The target, the 30S processome protein Utp24 from Thermoproteota: MEAHRMGSDKIAKRTLVLLDSNALLQLYKGVHLFEDIESALESSPEYICPDAILNELEKLSVGKGEIMRAAKLALEIAREKCKTIVTGEESGDRALIKLAAYLSEKGERVLVATSDRELRRKLSILGIKTAYYRESQHRFEVEAKDVL

The starting binder, a nanobody: EVQLVESGGGLVEAGGSLRLSCVASGLTFSDYSMAWFRQVPGQEREFVSHIIRRGEFTYYADSVKGRFTISRDNAKNAMYLQMNELKPDDTAVYYCAASTDGSPFLTDPDEYDFWGQGTQVTVSS

Computed backbone of the complex, before any changes:
């Protein structure tokens, strides 16, 4: 007798982690973004990068200096680790909010990785949890408790 | 009875463009995620692109990113695939498919409940 494994897997929902450009830029400083999130979740999530976030990084990557190098690294890793969803929004913040709200409404477990305080406040109003870089701890922390 | 009918296939030179259409009947179209798959004889159906129900979020296979654009017109019960910069490797039968599942990565053919009969696209070199 063979159980229907596809149905069982869908009952055990995987966390969807949406990545903001400011979180990806921390990779250049040696921050272990993915490892920190995976450790906090005690699981392997799906990483999503809205197209607007990649576009922001691309714009930064043609500049100069340390930010340009950080953006090039962020792009390389994001293209490898993220699945890209086209949202129709040009702003990274609007793309993240729109996609996160939609996925949350559909019952997905959603986490947004961002250190932007204003974006975190907007997501909190929508009941969407965040992961953010904690400078004093030199690591990404996931917003407490109910995310897990 | 649910029906999905593809059209717009044909023969085109490499570098050319085609626009596929899929018209649906017998369902509340806006409640369905819609997708394009393609199949070369002797191979499994390959995911091309999908557009999520009620939103306009889209997702593309790596092989078609930047060249293909999926869209939908809920008032006309229609989904479209604009195919630009066509390559011989794009030659296949193209199928439209529909599912009530709202997952952002609905790339497995087994997740789709309804299928069209397909339209042939042939890209000559």
């Amino acid at each position: 007798m063979e159980a229907h494994r596809m149905g069982s897997d869908k009952i055990a929902k995987r966390t969807l982690v949406l990545l903001d450009s400011n979180a990806l830029l921390q990779l250049y400083k040696g921050v272990h973004l993915f490892e920190d999130i995976e450790s906090a979740l005690e699981s392997s999530p799906e990483y999503i990068c809205p197209d607007a976030i990649l576009n922001e990084l691309e714009k930064l990557s043609v500049g100069k200096g340390e930010i340009m190098r950080a953006a090039k690294l962020a792009l390389e890793i994001a293209r490898e680790k993220c699945k890209t969803i086209v949202t129709g929004e040009e702003s990274g913040d609007r793309a993240l909010i729109k996609l996160a709200a939609y996925l949350s409404e559909k019952g997905e477990r959603v986490l947004v990785a961002t250190s932007d305080r204003e974006l975190r406040r907007k997501l909190s109003i929508l009941g969407i949890k965040t992961a953010y870089y904690r400078e004093s701890q030199h690591r990404f922390e996931v917003e407490a408790k109910d995310v897990l | 009875e649910v029906q999905l009918v593809e059209s717009g296939g044909g023969l085109v030179e490499a570098g050319g463009s085609l626009r596929l259409s899929c018209v649906a009947s017998g369902l509340t179209f806006s409640d369905y995620s819609m997708a394009w798959f393609r199949q070369v004889p002797g191979q499994e159906r390959e995911f091309v692109s999908h557009i999520i129900r009620r939103g306009e979020f889209t997702y593309y296979a790596d092989s078609v990113k930047g060249r293909f654009t999926i869209s939908r017109d809920n008032a006309k019960n229609a989904m479209y695939l604009q195919m630009n910069e066509l390559k011989p490797d794009d030659t296949a039968v193209y199928y439209c498919a529909a599912s009530t599942d709202g997952s952002p990565f609905l790339t497995d053919p087994d997740e789709y409940d309804f299928w069209g009969q397909g339209t042939q696209v042939t890209v000559s070199s």

The site combines a target strand, Lys83 to Val86, with a helix carrying Lys98, Leu99, Tyr102, Leu103 and Lys106. In the binder's CDR2 loop, Phe57 lies across both, while Thr58 forms a backbone hydrogen bond with the strand. In CDR3, Pro104 rests on target Leu103, and Phe105 on target Ile48, Lys83 and Ile85. Numbering runs sequentially along each chain and follows no antibody scheme.

Every structure here, and every verdict on binding, is computed rather than measured.

Tighter or looser binding after Ser103→Phe + Phe105→Tyr + Pro109→Glu? Looser, by prediction. Of these CDR3 residues, only Phe105 has steady target contacts to begin with, and tyrosine adds a polar hydroxyl to its ring. The design yields no reliable bound structure, so contacts cannot tell us which mutation is responsible.

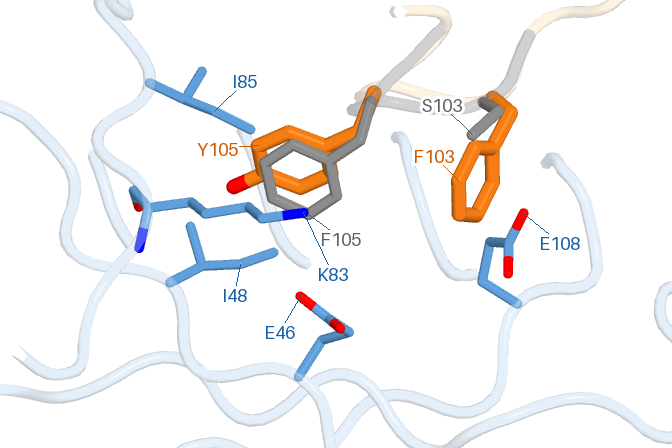
Phe105→Tyr and Ser103→Phe overlaid on the earlier pose, with old side chains gray, new ones orange, and target residues, including Glu46, Ile48, Lys83 and Ile85, blue. Each close-up shows one of several predicted models, with close polar atoms joined by dashes; some don't hold up in repeat predictions, and the text doesn't count them.

Does Phe57→Val + Thr58→Ile + Gly102→Lys enhance affinity over the starting design? No, predicted affinity is diminished, and the binder's placement becomes uncertain. Valine is probably too small to replace Phe57, whose ring reaches target Ile85, Thr87, Lys98, Leu99 and Tyr102, though the other mutations may contribute.

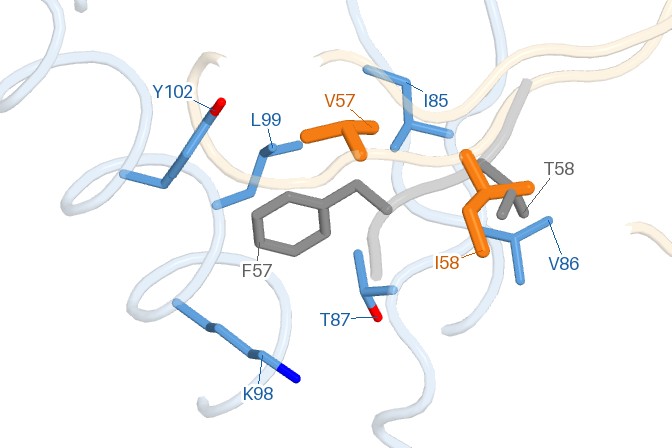
Phe57→Val and Thr58→Ile overlaid on the earlier pose, by target Ile85, Val86, Leu99 and Tyr102.

Does Ile52→Tyr + Ser103→Ala + Phe105→His hurt binding? Yes, binding is expected to suffer, and no dependable pose emerges. A bulky ring replaces Ile52 against target Tyr102, and a smaller, more polar ring replaces Phe105 on a largely hydrophobic patch. Either could disturb the fit.

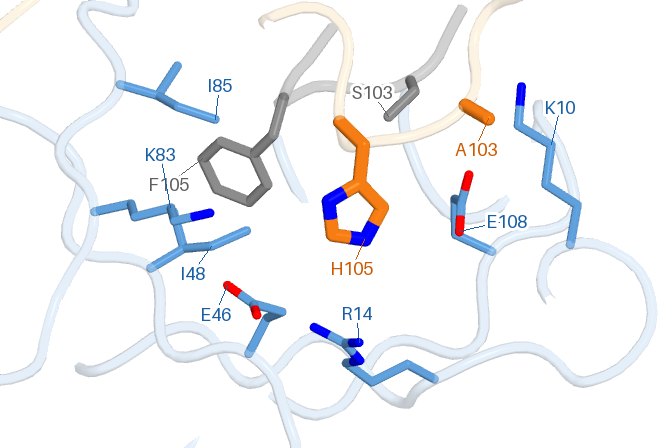
Phe105→His and Ser103→Ala overlaid on the earlier pose, by target Glu46, Ile48, Lys83 and Ile85.

Does the binder hold more tightly with Ser103→Phe alone? No, modelled binding is weaker. This CDR3 serine has no lasting contact to lose, and the mutant cannot be placed reliably, so contacts leave the result unexplained. Perhaps a large ring disturbs the loop's shape.

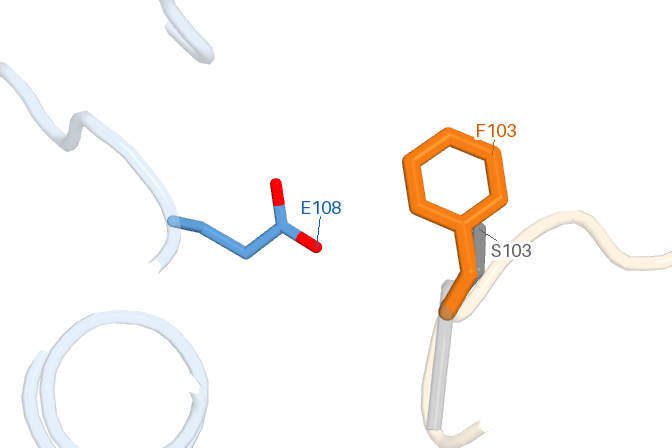
Ser103→Phe overlaid on the earlier pose, with target Glu108.

Does Phe105→Gln compromise binding? Yes, the prediction is that it does, and the bound arrangement is left unresolved. A flexible, polar amide is probably a poor substitute for a flat ring against target Ile48, Ile85 and the hydrocarbon stem of Lys83.

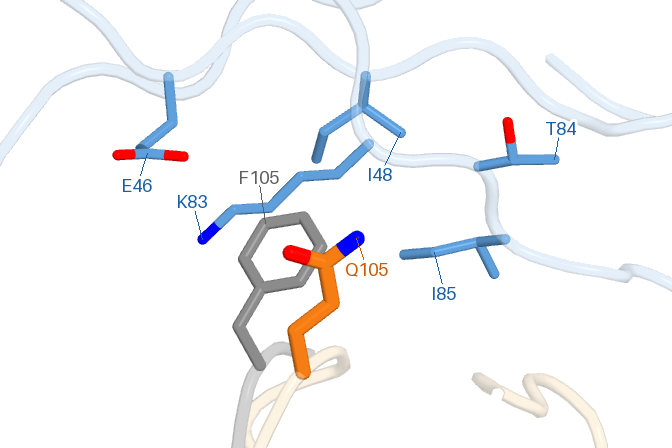
Phe105→Gln overlaid on the earlier pose, by target Ile48, Lys83 and Ile85.

Is binding preserved, improved or reduced following Arg53→Lys? Preserved, in the calculation. Both side chains put a positive charge in CDR2 near the target's positive Lys106, so any repulsion presumably remains. The starting sequence is still the working design.

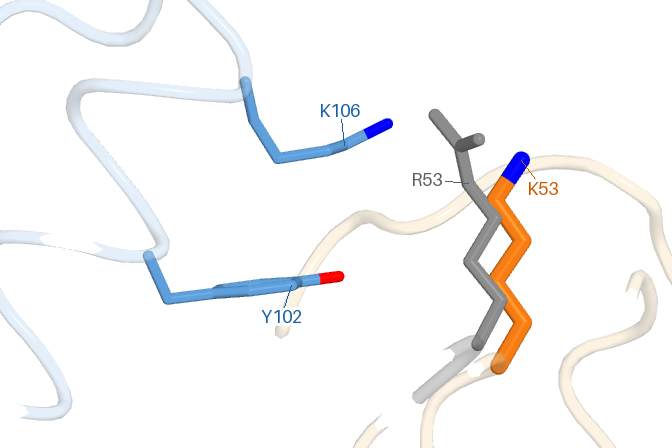
Arg53→Lys with target Tyr102 and Lys106.

Tighter or looser after Pro104→Leu? Far tighter, by prediction, and this becomes the working design. Where proline reaches only target Leu103, leucine nestles against Ile85, Leu99, Tyr102 and Leu103. Its branched side chain appears to fill a hydrophobic hollow between strand and helix, shielding greasy surface from water. Binder Tyr59 loses touch with target Thr84, apparently a small price.

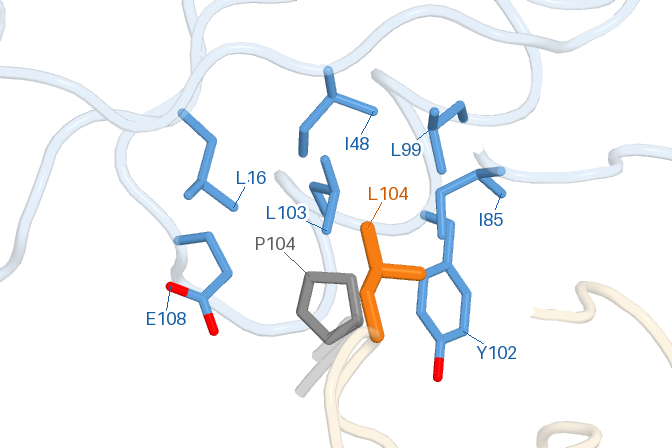
Pro104→Leu among target Ile85, Leu99, Tyr102 and Leu103.

Does Thr58→Lys + Tyr59→Asp + Gly102→Ser enhance affinity over the working design? No, computed affinity is greatly diminished. The new contacts look attractive: Lys58 keeps the backbone bond to target Val86 and leans on it, Asp59 forms a salt bridge with target Lys83, and Ser102 adds a hydrogen bond to target Lys106.

But the Tyr59 ring is gone, binder Leu104 leaves target Leu99, and binder Phe105 trades target Ile85 for Leu16. Polar contacts must compete with water, and they may not repay the disturbed packing.

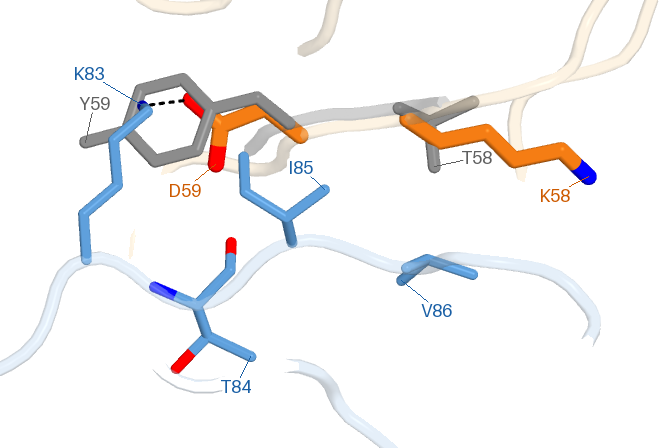
Tyr59→Asp and Thr58→Lys along target Lys83, Thr84, Ile85 and Val86.

Does Gly102→Glu + Leu104→Pro + Phe105→Asn hurt binding? Yes, predicted binding suffers badly. The binder adopts a different pose, in which none of these positions holds a steady contact. Removing both large hydrophobic side chains probably leaves CDR3 without an anchor, and its backbone hydrogen bond to target Tyr102 goes too.

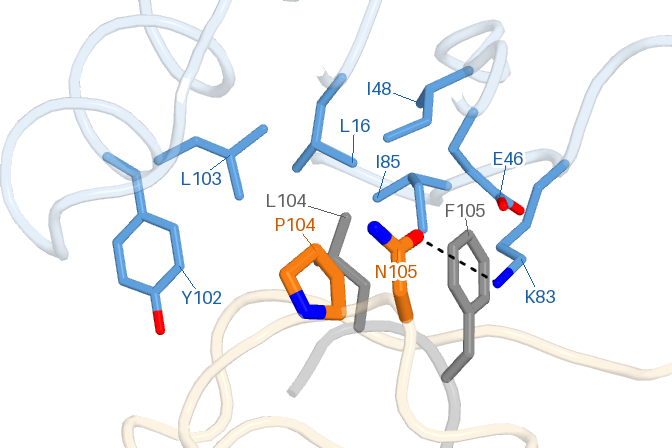
Phe105→Asn and Leu104→Pro with target Ile48, Ile85, Tyr102 and Leu103.

Does the Ile52→Tyr + Phe57→Gln + Leu104→Phe design bind more tightly? No, it is modelled as much weaker, with no trustworthy pose. All three original residues lie against target Tyr102. Enlarging two may crowd the helix, while glutamine gives up the broad ring at 57, but these effects cannot be separated.

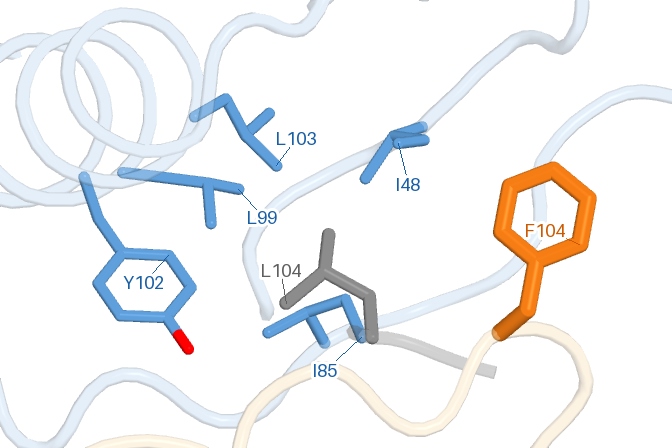
Leu104→Phe overlaid on the earlier pose, among target Ile85, Leu99, Tyr102 and Leu103.

Does Leu104→Tyr alone compromise binding? Yes, severely, according to the prediction. With no convincing complex to inspect, we can only infer that the hollow that suits leucine is a poor home for a long, rigid ring with a polar tip.

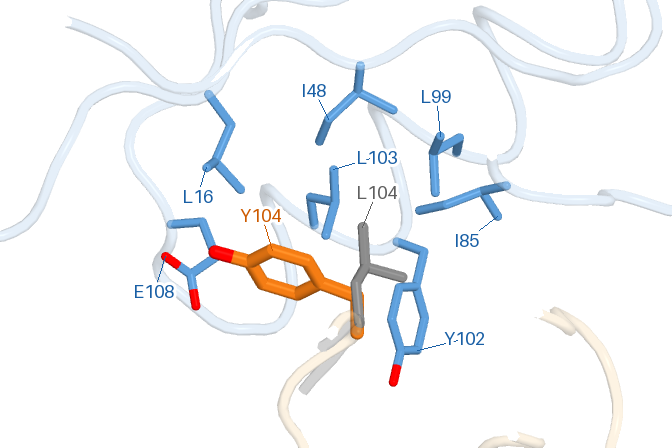
Leu104→Tyr with target Ile85, Leu99, Tyr102 and Leu103.

Is binding preserved, improved or reduced following Gly102→Leu? Reduced, in the calculation. The backbone still bonds to target Tyr102, and the new side chain rests on target Lys106, but binder Leu104 slips away from target Leu99. Hydrophobic bulk in place of glycine may shift how CDR3 sits.

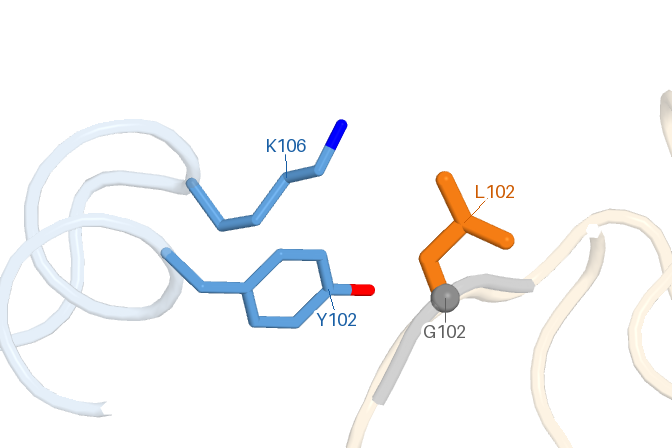
Gly102→Leu with target Tyr102 and Lys106.

Tighter or looser after Ile52→Thr? Neither, really, as predicted binding stays about level. The smaller threonine only grazes target Tyr102, while binder Glu56 gains a backbone hydrogen bond to target Lys98, which may compensate. Binder Leu104 loses target Leu99 here too, so that loss alone is unlikely to explain the earlier setbacks.

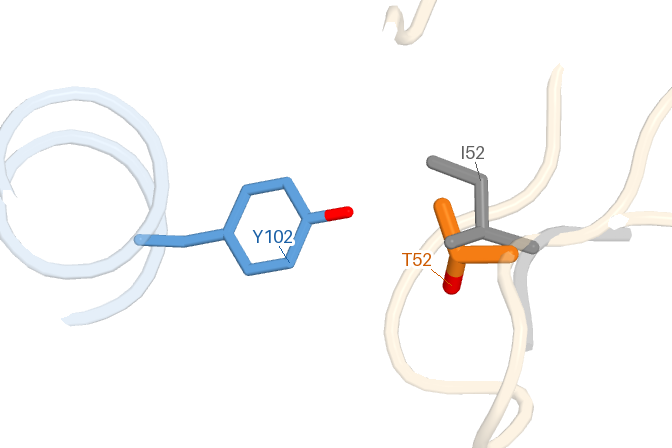
Ile52→Thr beside target Tyr102.

Does Arg53→Ser enhance affinity? No, computed affinity is comparable. In the working design this arginine merely brushes target Tyr102, and serine makes no lasting contact, although binder Glu56 now settles against target Lys98. Position 53 seems to contribute little.

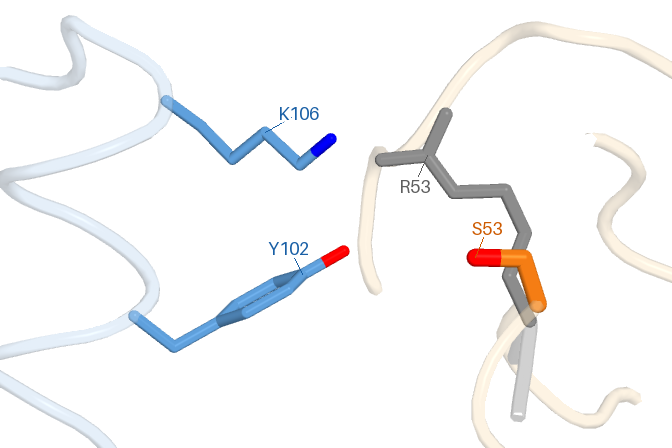
Arg53→Ser with target Tyr102 and Lys106.

Does Thr58→Phe hurt binding? No, it is predicted to be essentially neutral. The hydrogen bond to target Val86 joins backbone to backbone and survives the swap. The ring adds packing on Val86, and binder Arg53 gains a backbone hydrogen bond to target Tyr102, without evident benefit. The working design still carries only Pro104→Leu.

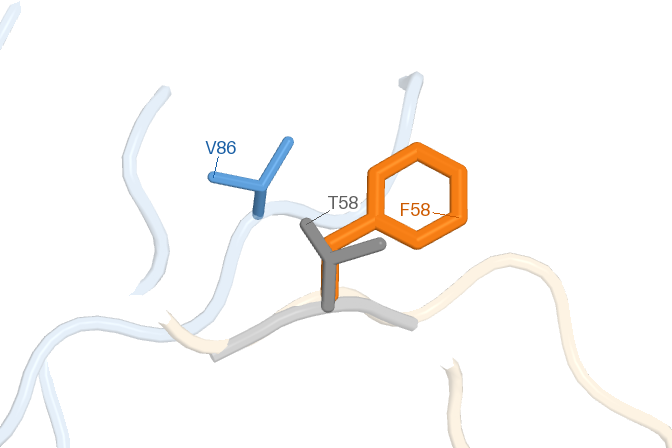
Thr58→Phe beside target Val86.

Does the Gly102→Asp + Phe105→Tyr + Pro109→Glu design bind more tightly than the working design? Yes, it is predicted to, and all three mutations are kept. Asp102 retains the backbone bond to target Tyr102 and adds another hydrogen bond to it. Tyr105 stays against target Lys83, giving up Ile48 and Ile85 for a hydrogen bond to target Glu46. Glu109 has no steady partner on the target, and binder Tyr59 regains target Thr84.

The new hydrogen bonds are a plausible explanation, but no mutation can be credited alone. Tyr105 and Glu109 also appear in the first design, whose setback may owe more to Ser103→Phe, a mutation unfavorable by itself.

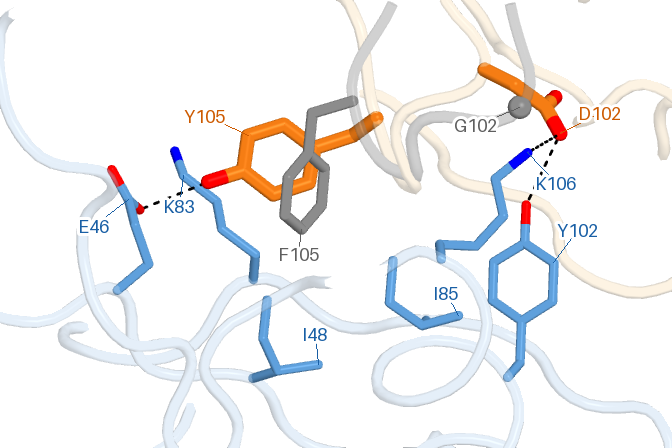
Phe105→Tyr and Gly102→Asp with target Glu46, Lys83, Tyr102 and Lys106.

The best design overall carries Gly102→Asp + Pro104→Leu + Phe105→Tyr + Pro109→Glu. It has a confidently modelled interface and is predicted to bind far better than the start.

Its sequence: EVQLVESGGGLVEAGGSLRLSCVASGLTFSDYSMAWFRQVPGQEREFVSHIIRRGEFTYYADSVKGRFTISRDNAKNAMYLQMNELKPDDTAVYYCAASTDDSLYLTDEDEYDFWGQGTQVTVSS

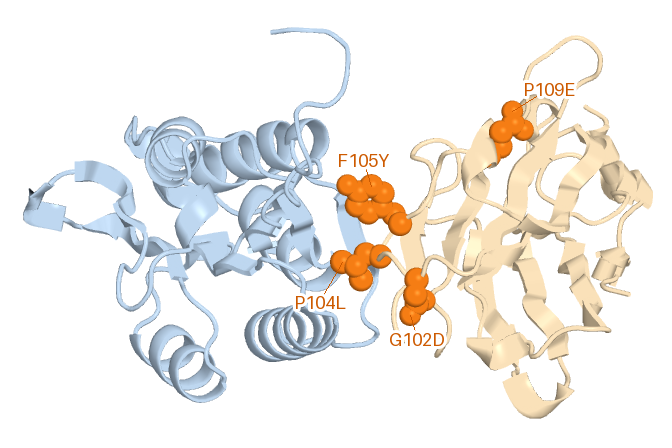
The whole final complex, with the target pale blue, the binder pale orange, and side chains that differ from the start as orange spheres.

So what does this target want? Above all, the predictions favor leucine at binder position 104, seated among target Ile85, Leu99, Tyr102 and Leu103. Proline reaches less of that surface, and tyrosine does much worse than leucine. At 105 they favor a six-membered aromatic ring against target Lys83. The best combination uses tyrosine there, reaching target Glu46, together with binder Asp102 bonded to target Tyr102.

In CDR2, they favor keeping the rings of Phe57 and Tyr59, though these are only ever replaced alongside other mutations, and the backbone pairing of position 58 with target Val86. The side chains at 52, 53 and 58 tolerate the single swaps tried.

They argue against bulky hydrophobic residues at binder positions 102 and 103, against a polar amide at 105, and against assuming that an extra salt bridge will make up for lost packing.